# Editing a minibinder against a phage SGNH hydrolase domain protein

The target was an SGNH hydrolase domain-containing protein from an uncultured Caudovirales phage.

Target sequence: MLECLIVGDSIAVGTSNVKMECESYAKSGINSSNWNKKYKDVNLKSEVVIISLGSNDYKGIDTEKEIKLLRNKVKASRVYWILPAIKPHVQDIVKKVAEENGDIILPITRLQKDGIHPSWAGYKELAEKAK

Starting minibinder: QLPELSPEERRQFYRLMELVDELEDEVEGMSEEERREAILRRLEREGIPSSNASIFYYYLNGEGEEDEEADPNNPFFRAFRQFYQV

Backbone model:
């Protein structure tokens, strides 16, 4: 079984560059719908799975539907959701899906000036906490 | 994800990333001249080749100078862009 898997957007990309033992399926700028389309055939089986999606979702995307679709394919002992730093509606959806599945929320505690992406310290903390 | 860096270059890159965090707060509120001197002094003290540090200097200094060292073929530039917008 794979030890660690990271999936998602630019925040997943940055986290995977620190937590290099994880296999990564991530693309900067990707929204949840396009993630599902691009990675529809990836086997999401791993001891740990780390997910960052939603920051790039626009109004027309059913974020809850898309991230549930992804989550239903995950087979893991522990699942971590990196909580988007923006879009309160998306934040609420991520928390809801995490709670329904017994998953763990990882907030971004150290942000770059853009208020969206973790700083270097923020990435290190995410990688460290997602044991 | 950072495959183009040698082990030595990777060590230097991670050290420079730590310096970004340390210096960004330290130089806040300084004049342009003071900021430039503080950044250059710290980078010199670390002994990292200037070509490897140019994108970090550009980011930290905040000047709009177009520098050849921000070359997209520079592996430090490409690595830095995995984390920060430049």

Binding was never measured; all structures and outcomes here were computed by a predictive model.

1. The first mutant gave the binder tyrosine in place of Phe83, serine in place of Tyr84 and lysine in place of Gln85. It scored below the starting design, which remained the working design. Phe83 had rested against the target's Gly14, Asn17, Trp120 and Tyr123, and Tyr84 against its Gln112 and Ser119. Serine offers much less surface than tyrosine, a possible cost, but the mutant could not be placed reliably on the target.

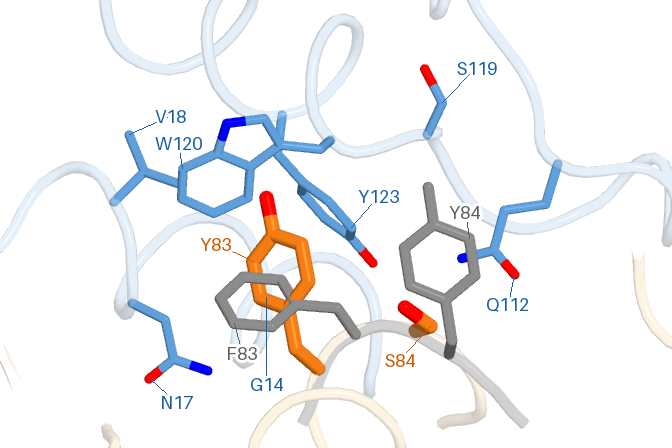
Tyrosine in place of Phe83 and serine in place of Tyr84 near the target's Gln112, Trp120 and Tyr123, with old side chains gray, new ones orange and target residues blue. The close-ups each come from a single predicted structure, whose polar contacts are dashed; a bond that most other predictions lack is treated as absent in the text.

2. Glutamate in place of Gln82, with proline in place of Val86, was predicted to be harmful. Gln82 had only grazed the target's Val13, Gly14 and Asn17, and Val86 had no lasting contact. These slight interactions did not explain the result, and the mutant's position was uncertain.

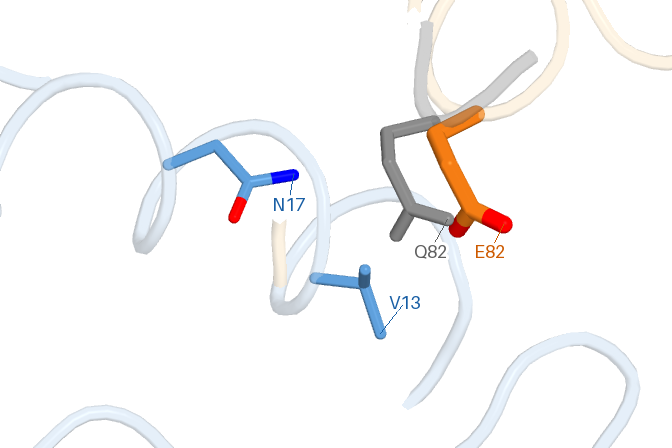
Glutamate in place of Gln82, with the target's Val13 and Asn17.

3. With isoleucine in place of each of Tyr14, Asp21 and Phe83, the binder underperformed in silico. Both aromatic rings had lain against the target's Trp120, while Asp21 had hydrogen-bonded to the backbone of its Ala121. Isoleucine offers neither a flat face nor a polar side chain, which may explain why no dependable complex emerged.

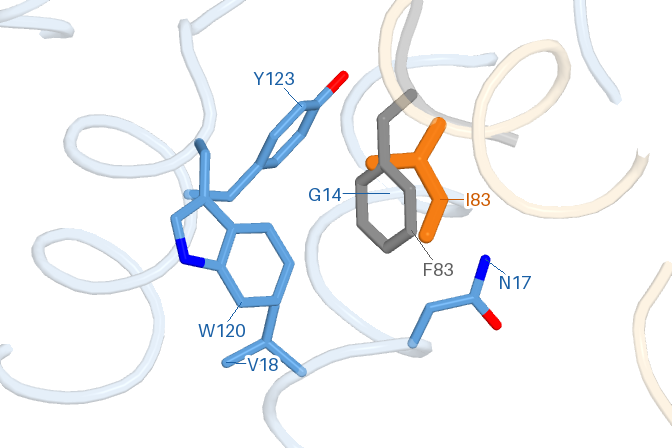
Isoleucine in place of Phe83, overlaid on the working design's pose near the target's Asn17, Trp120 and Tyr123.

4. This mutant combined leucine in place of Val20, alanine in place of Glu24 and leucine in place of Phe76. The predicted effect was negative. Only Glu24 had held a steady contact, a salt bridge to the target's Lys113 that alanine cannot make. The other edits might have disturbed the binder's own packing, and the unresolved pose left both explanations open.

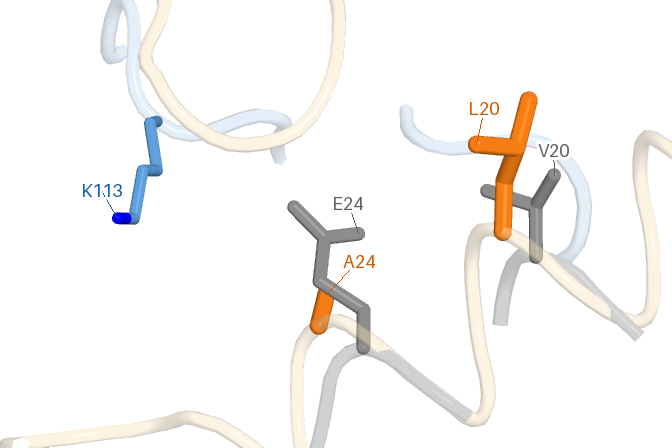
Alanine in place of Glu24 and leucine in place of Val20, with the target's Lys113.

5. Glutamine in place of Glu18 and methionine in place of Asp21 together scored below the working design. Glu18 had formed a hydrogen bond with the target's Trp120 and a salt bridge with its Lys124. Glutamine can hydrogen-bond but is uncharged, and methionine is a poor substitute for Asp21's polar grip. Either loss could have contributed, though the new contacts were undetermined.

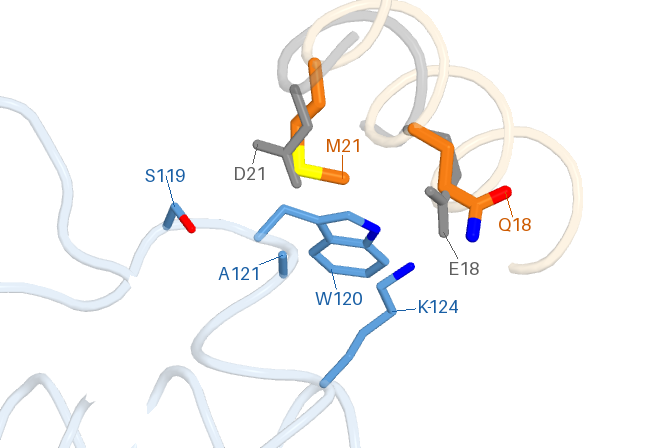
Methionine in place of Asp21 and glutamine in place of Glu18, overlaid on the working design's pose beside the target's Trp120, Ala121 and Lys124.

6. Next came histidine in place of Gln1, glutamate in place of Arg10 and glutamine in place of Glu24. The set was predicted to be harmful. Gln1 had hydrogen-bonded to the target's Ser16, whereas Arg10 had no regular partner. The edits reversed one charge and removed the one paired with the target's Lys113, but without a trustworthy pose no cause could be singled out.

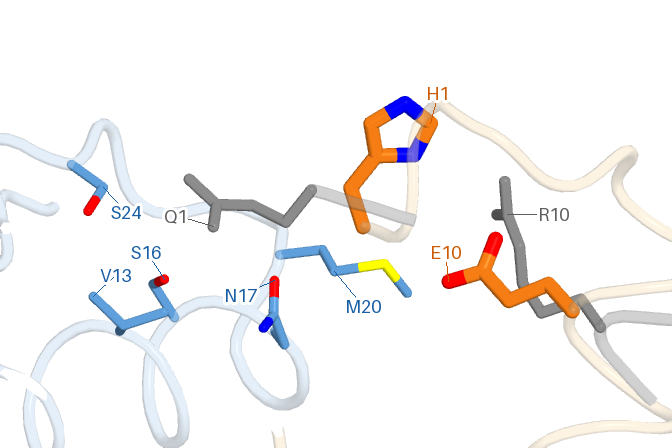
Histidine in place of Gln1 and glutamate in place of Arg10, overlaid on the working design's pose near the target's Ser16, Asn17 and Met20.

7. A mutant with leucine in place of Gln1, asparagine in place of Glu18 and tyrosine in place of Gln82 underperformed in silico. Leucine's side chain cannot hydrogen-bond to the target's Ser16, and asparagine cannot form a salt bridge with its Lys124. Whether the larger tyrosine found anything in return was unknown, since the binder's placement was doubtful.

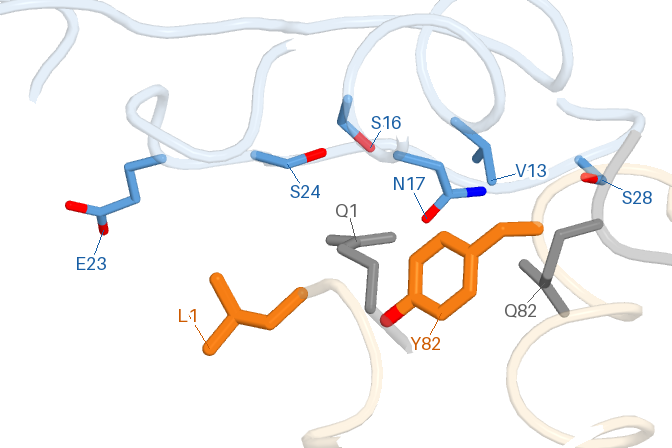
Tyrosine in place of Gln82 and leucine in place of Gln1, with the target's Val13, Ser16 and Asn17.

8. For tyrosine in place of Glu18 plus histidine in place of Tyr84, the predicted effect was negative. The acid facing the target's Lys124 was again gone. Tyr84 had also hydrogen-bonded to the backbone of the target's Trp120, which the shorter histidine might not reach. No clear arrangement emerged to test either idea.

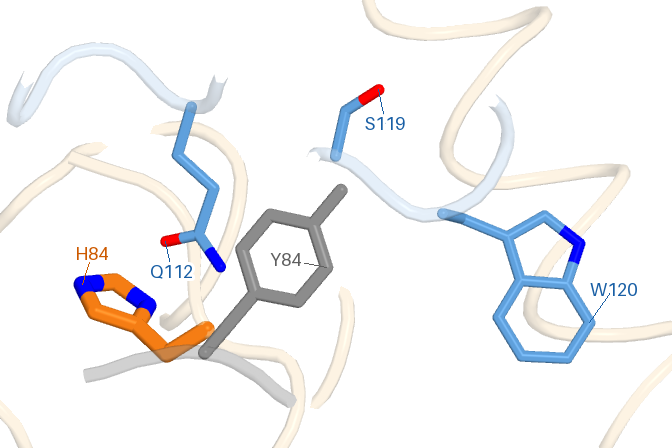
Histidine in place of Tyr84, overlaid on the working design's pose beside the target's Gln112, Ser119 and Trp120.

9. Lysine in place of Glu24, paired with leucine in place of Phe83, scored below the working design. The first edit put a positive charge where an acid had met the target's Lys113, inviting repulsion. The second stayed hydrophobic but changed the shape presented to the target's Trp120 and Tyr123. The mutant's orientation remained uncertain.

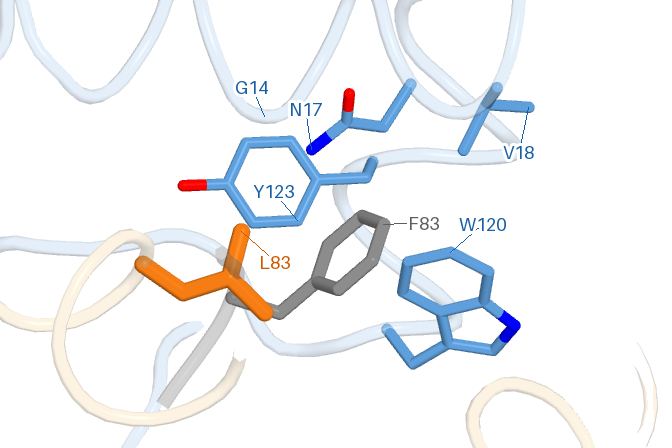
Leucine in place of Phe83, with the target's Gly14, Asn17, Trp120 and Tyr123.

10. The binder then took tryptophan in place of Tyr14, asparagine in place of Asp21 and aspartate in place of Glu24. It underperformed in silico. Though conservative, these edits enlarged a ring beside the target's Trp120, neutralized the acid at its Ala121 and shortened the reach toward its Lys113. Size and charge may both have mattered, but no convincing pose was found.

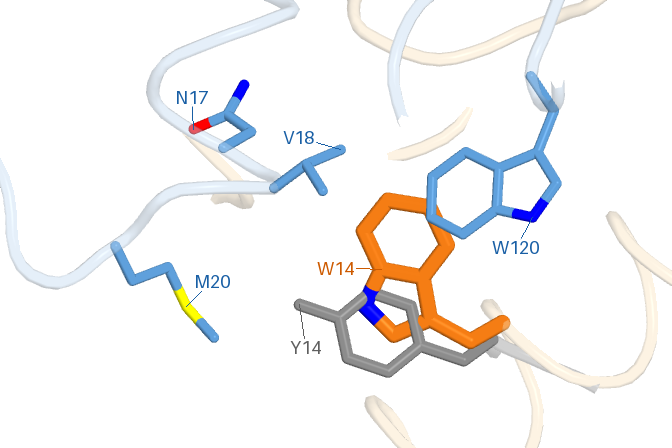
Tryptophan in place of Tyr14, overlaid on the working design's pose near the target's Val18 and Trp120.

11. Proline in place of Asp21 and valine in place of Glu24 were jointly predicted to be harmful. Neither side chain can reproduce the polar links to the target's Ala121 and Lys113. Proline also lacks the backbone NH that a helix needs, so it may have distorted the binder's first helix. The complex was too uncertain to tell.

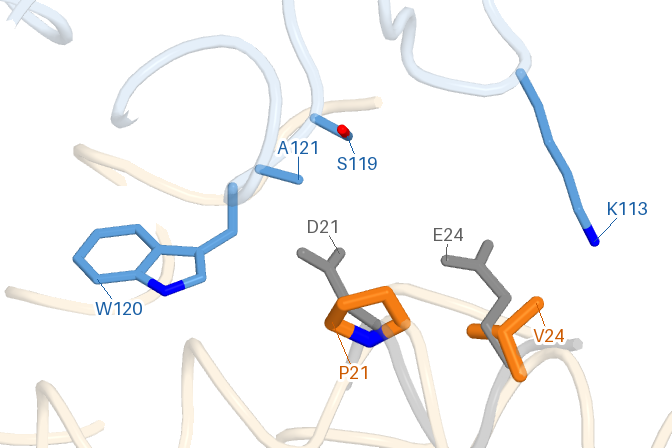
Proline in place of Asp21 and valine in place of Glu24, overlaid on the working design's pose by the target's Lys113 and Ala121.

12. This mutant carried lysine in place of Arg10, isoleucine in place of Tyr14 and histidine in place of Phe83. It scored below the working design. Lysine preserved the charge, but both residues that had met the target's Trp120 with six-membered rings were altered. Histidine may be too polar for the site Phe83 occupied, although its contacts could not be established.

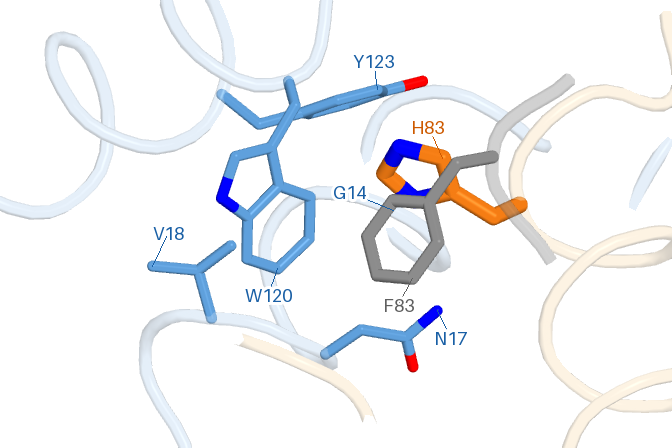
Histidine in place of Phe83, with the target's Gly14, Trp120 and Tyr123.

13. Serine in place of Gln1, glutamate in place of Gln82 and methionine in place of Phe83 had a negative predicted effect. Serine has less reach toward the target's Ser16, glutamate added charge at a marginal contact, and methionine exchanged a rigid ring for a flexible chain. With no reliable pose, the result could not be assigned to any one edit.

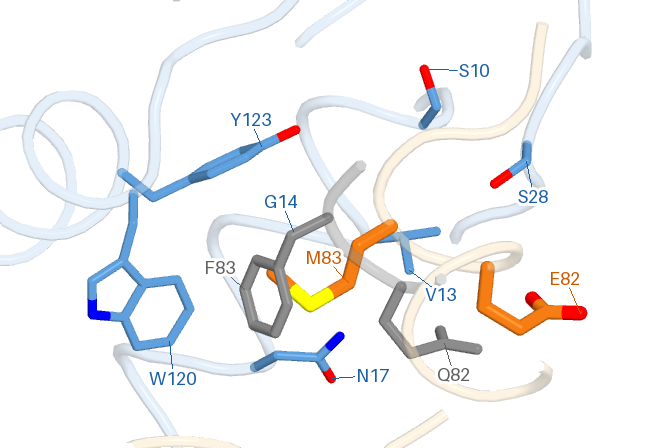
Methionine in place of Phe83 and glutamate in place of Gln82, with the target's Val13, Ser28, Trp120 and Tyr123.

14. The next mutant had aspartate in place of Glu18, glycine in place of Glu65 and methionine in place of Phe83. It outperformed the working design in silico, and all three edits were carried forward. Asp18 preserved the hydrogen bond to the target's Trp120 and the salt bridge to its Lys124. Met83 kept the ring's packing partners, added the target's Val13, and moved its backbone hydrogen bond from the target's Gln112 to Tyr123. Position 65, in a loop, stayed clear of the interface. The pose shifted, bringing the binder's Tyr14 against the target's Val18 and the binder's Tyr59 against the target's Gln112. Since Met83 had also appeared in mutant 13, its value may depend on the accompanying edits.

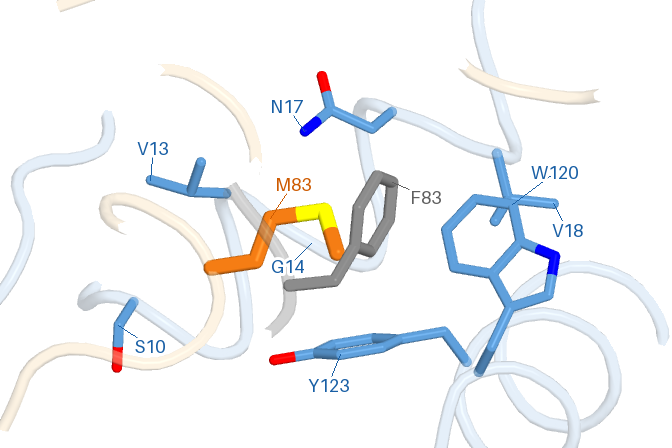
Methionine in place of Phe83, with the target's Val13, Gly14, Asn17, Trp120 and Tyr123.

15. Phenylalanine in place of Leu2, lysine in place of Met17 and threonine in place of Asp21 scored far below the new working design. Leu2 had touched the target's Ser24, while Met17 and Asp21 both lay against its Trp120. A charged lysine beside that large ring, together with one fewer acid near the target's Lys124, could have been costly. The mutant had no well-defined position.

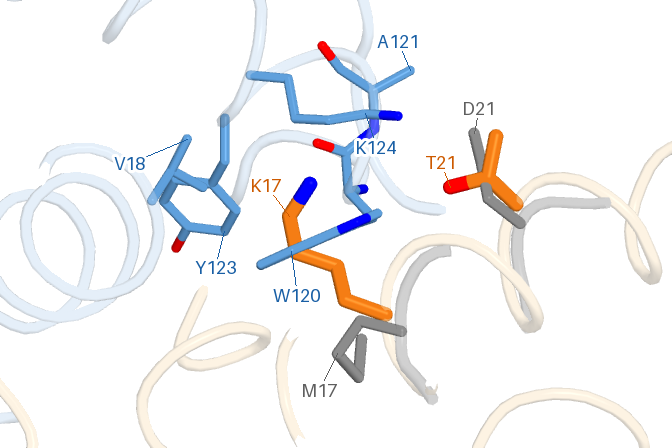
Threonine in place of Asp21 and lysine in place of Met17, overlaid on the working design's pose near the target's Trp120, Ala121 and Lys124.

16. Isoleucine in place of Arg10, with histidine in place of Tyr14, scored far above the working design and replaced it. Ile10 lay against the target's Met20, as Arg10 had since the shift. His14 gave up the target's Val18 but stayed on its Trp120 and gained a hydrogen bond to the backbone of its Asn17. A compact, polar ring may suit this spot better than the isoleucine or tryptophan tried earlier, though the edit was never isolated. The binder's Leu2 also gained contact with the target's Asn17 and Met20.

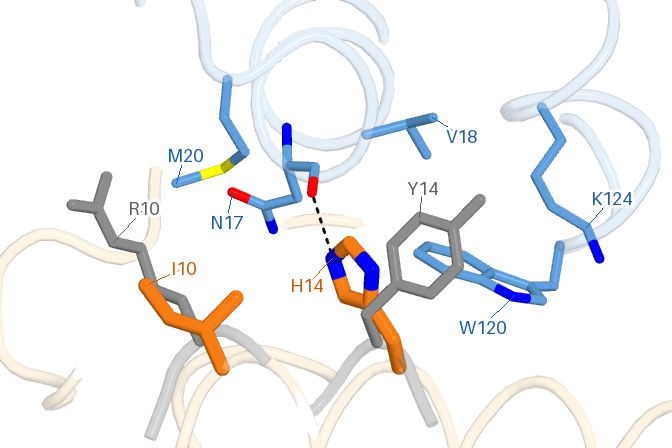
Histidine in place of Tyr14 and isoleucine in place of Arg10, with the target's Asn17, Met20 and Trp120.

17. Lysine in place of Pro3, arginine in place of Ile10 and glutamate in place of Gln82 were together predicted to be helpful, and were kept. Pro3 had no steady partner, whereas Lys3 lay along the target's Met20 and hydrogen-bonded to the backbone of its Cys22, a plausible source of the gain. The restored Arg10 also met Met20, so isoleucine was dispensable there. Glu82 retained Gln82's backbone hydrogen bond to the target's Ser28. Nearby, the binder's Met83 regained the target's Val13, while Gln85 touched the target's Gly29 and exchanged a backbone hydrogen bond to its Ser10 for a side-chain one.

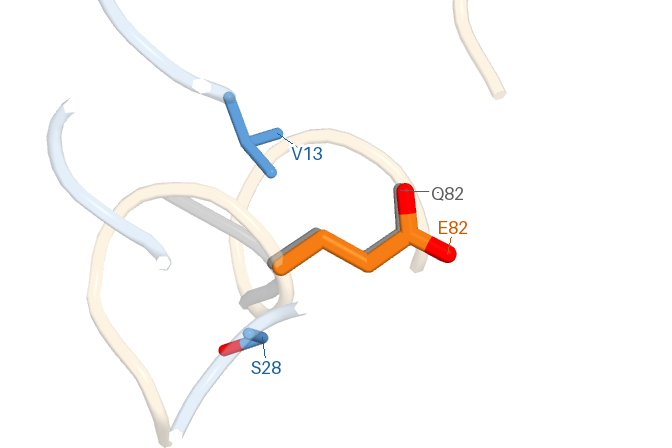
Glutamate in place of Gln82, with the target's Val13 and Ser28.

Mutant 17 was the best design overall, scoring far above the start with a confidently predicted interface. Its changed residues were Lys3, His14, Asp18, Gly65, Glu82 and Met83.

Final minibinder: QLKELSPEERRQFHRLMDLVDELEDEVEGMSEEERREAILRRLEREGIPSSNASIFYYYLNGEGGEDEEADPNNPFFRAFREMYQV

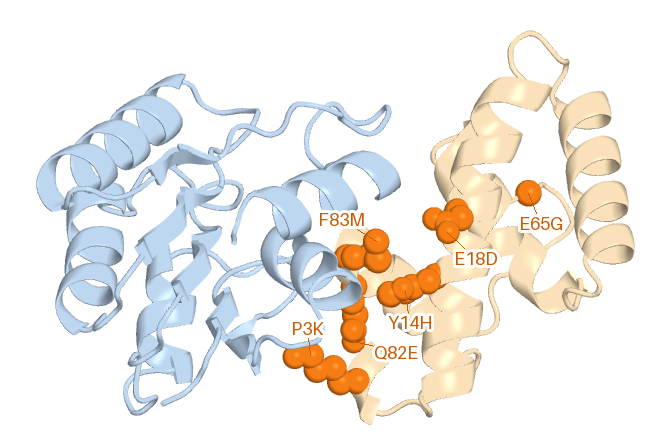
The whole final complex, with the target pale blue, the binder pale orange and side chains that differ from the start as orange spheres.

The predictions favored a binder that surrounds the target's Trp120. On the first helix, that meant a small polar ring at 14, hydrophobic methionine at 17, an acid at 18 to pair with the target's Lys124, and aspartate at 21 to meet its Ala121 backbone. Elsewhere on the binder, flexible Met83 lay among the target's Val13, Gly14, Trp120 and Tyr123, while Tyr59 and Tyr84 combined packing on the target's Gln112 with hydrogen bonds to its Trp120 backbone. At the edges, the binder's Leu2, Lys3 and Arg10 covered the target's Met20 with their hydrocarbon portions, and Gln85 supplied hydrogen bonds to the target's Ser10 and Asn56.

The predictions argued against neutralizing binder position 18, replacing Asp21 or Tyr84, or putting a positive charge at 17. Every mutant that changed Glu24 also fared worse, although its salt bridge was absent from the final complex, where the binder's Arg35 sat close to the target's like-charged Lys113. Because edits always came in groups, these preferences are best treated as properties of combinations, with no single edit proven.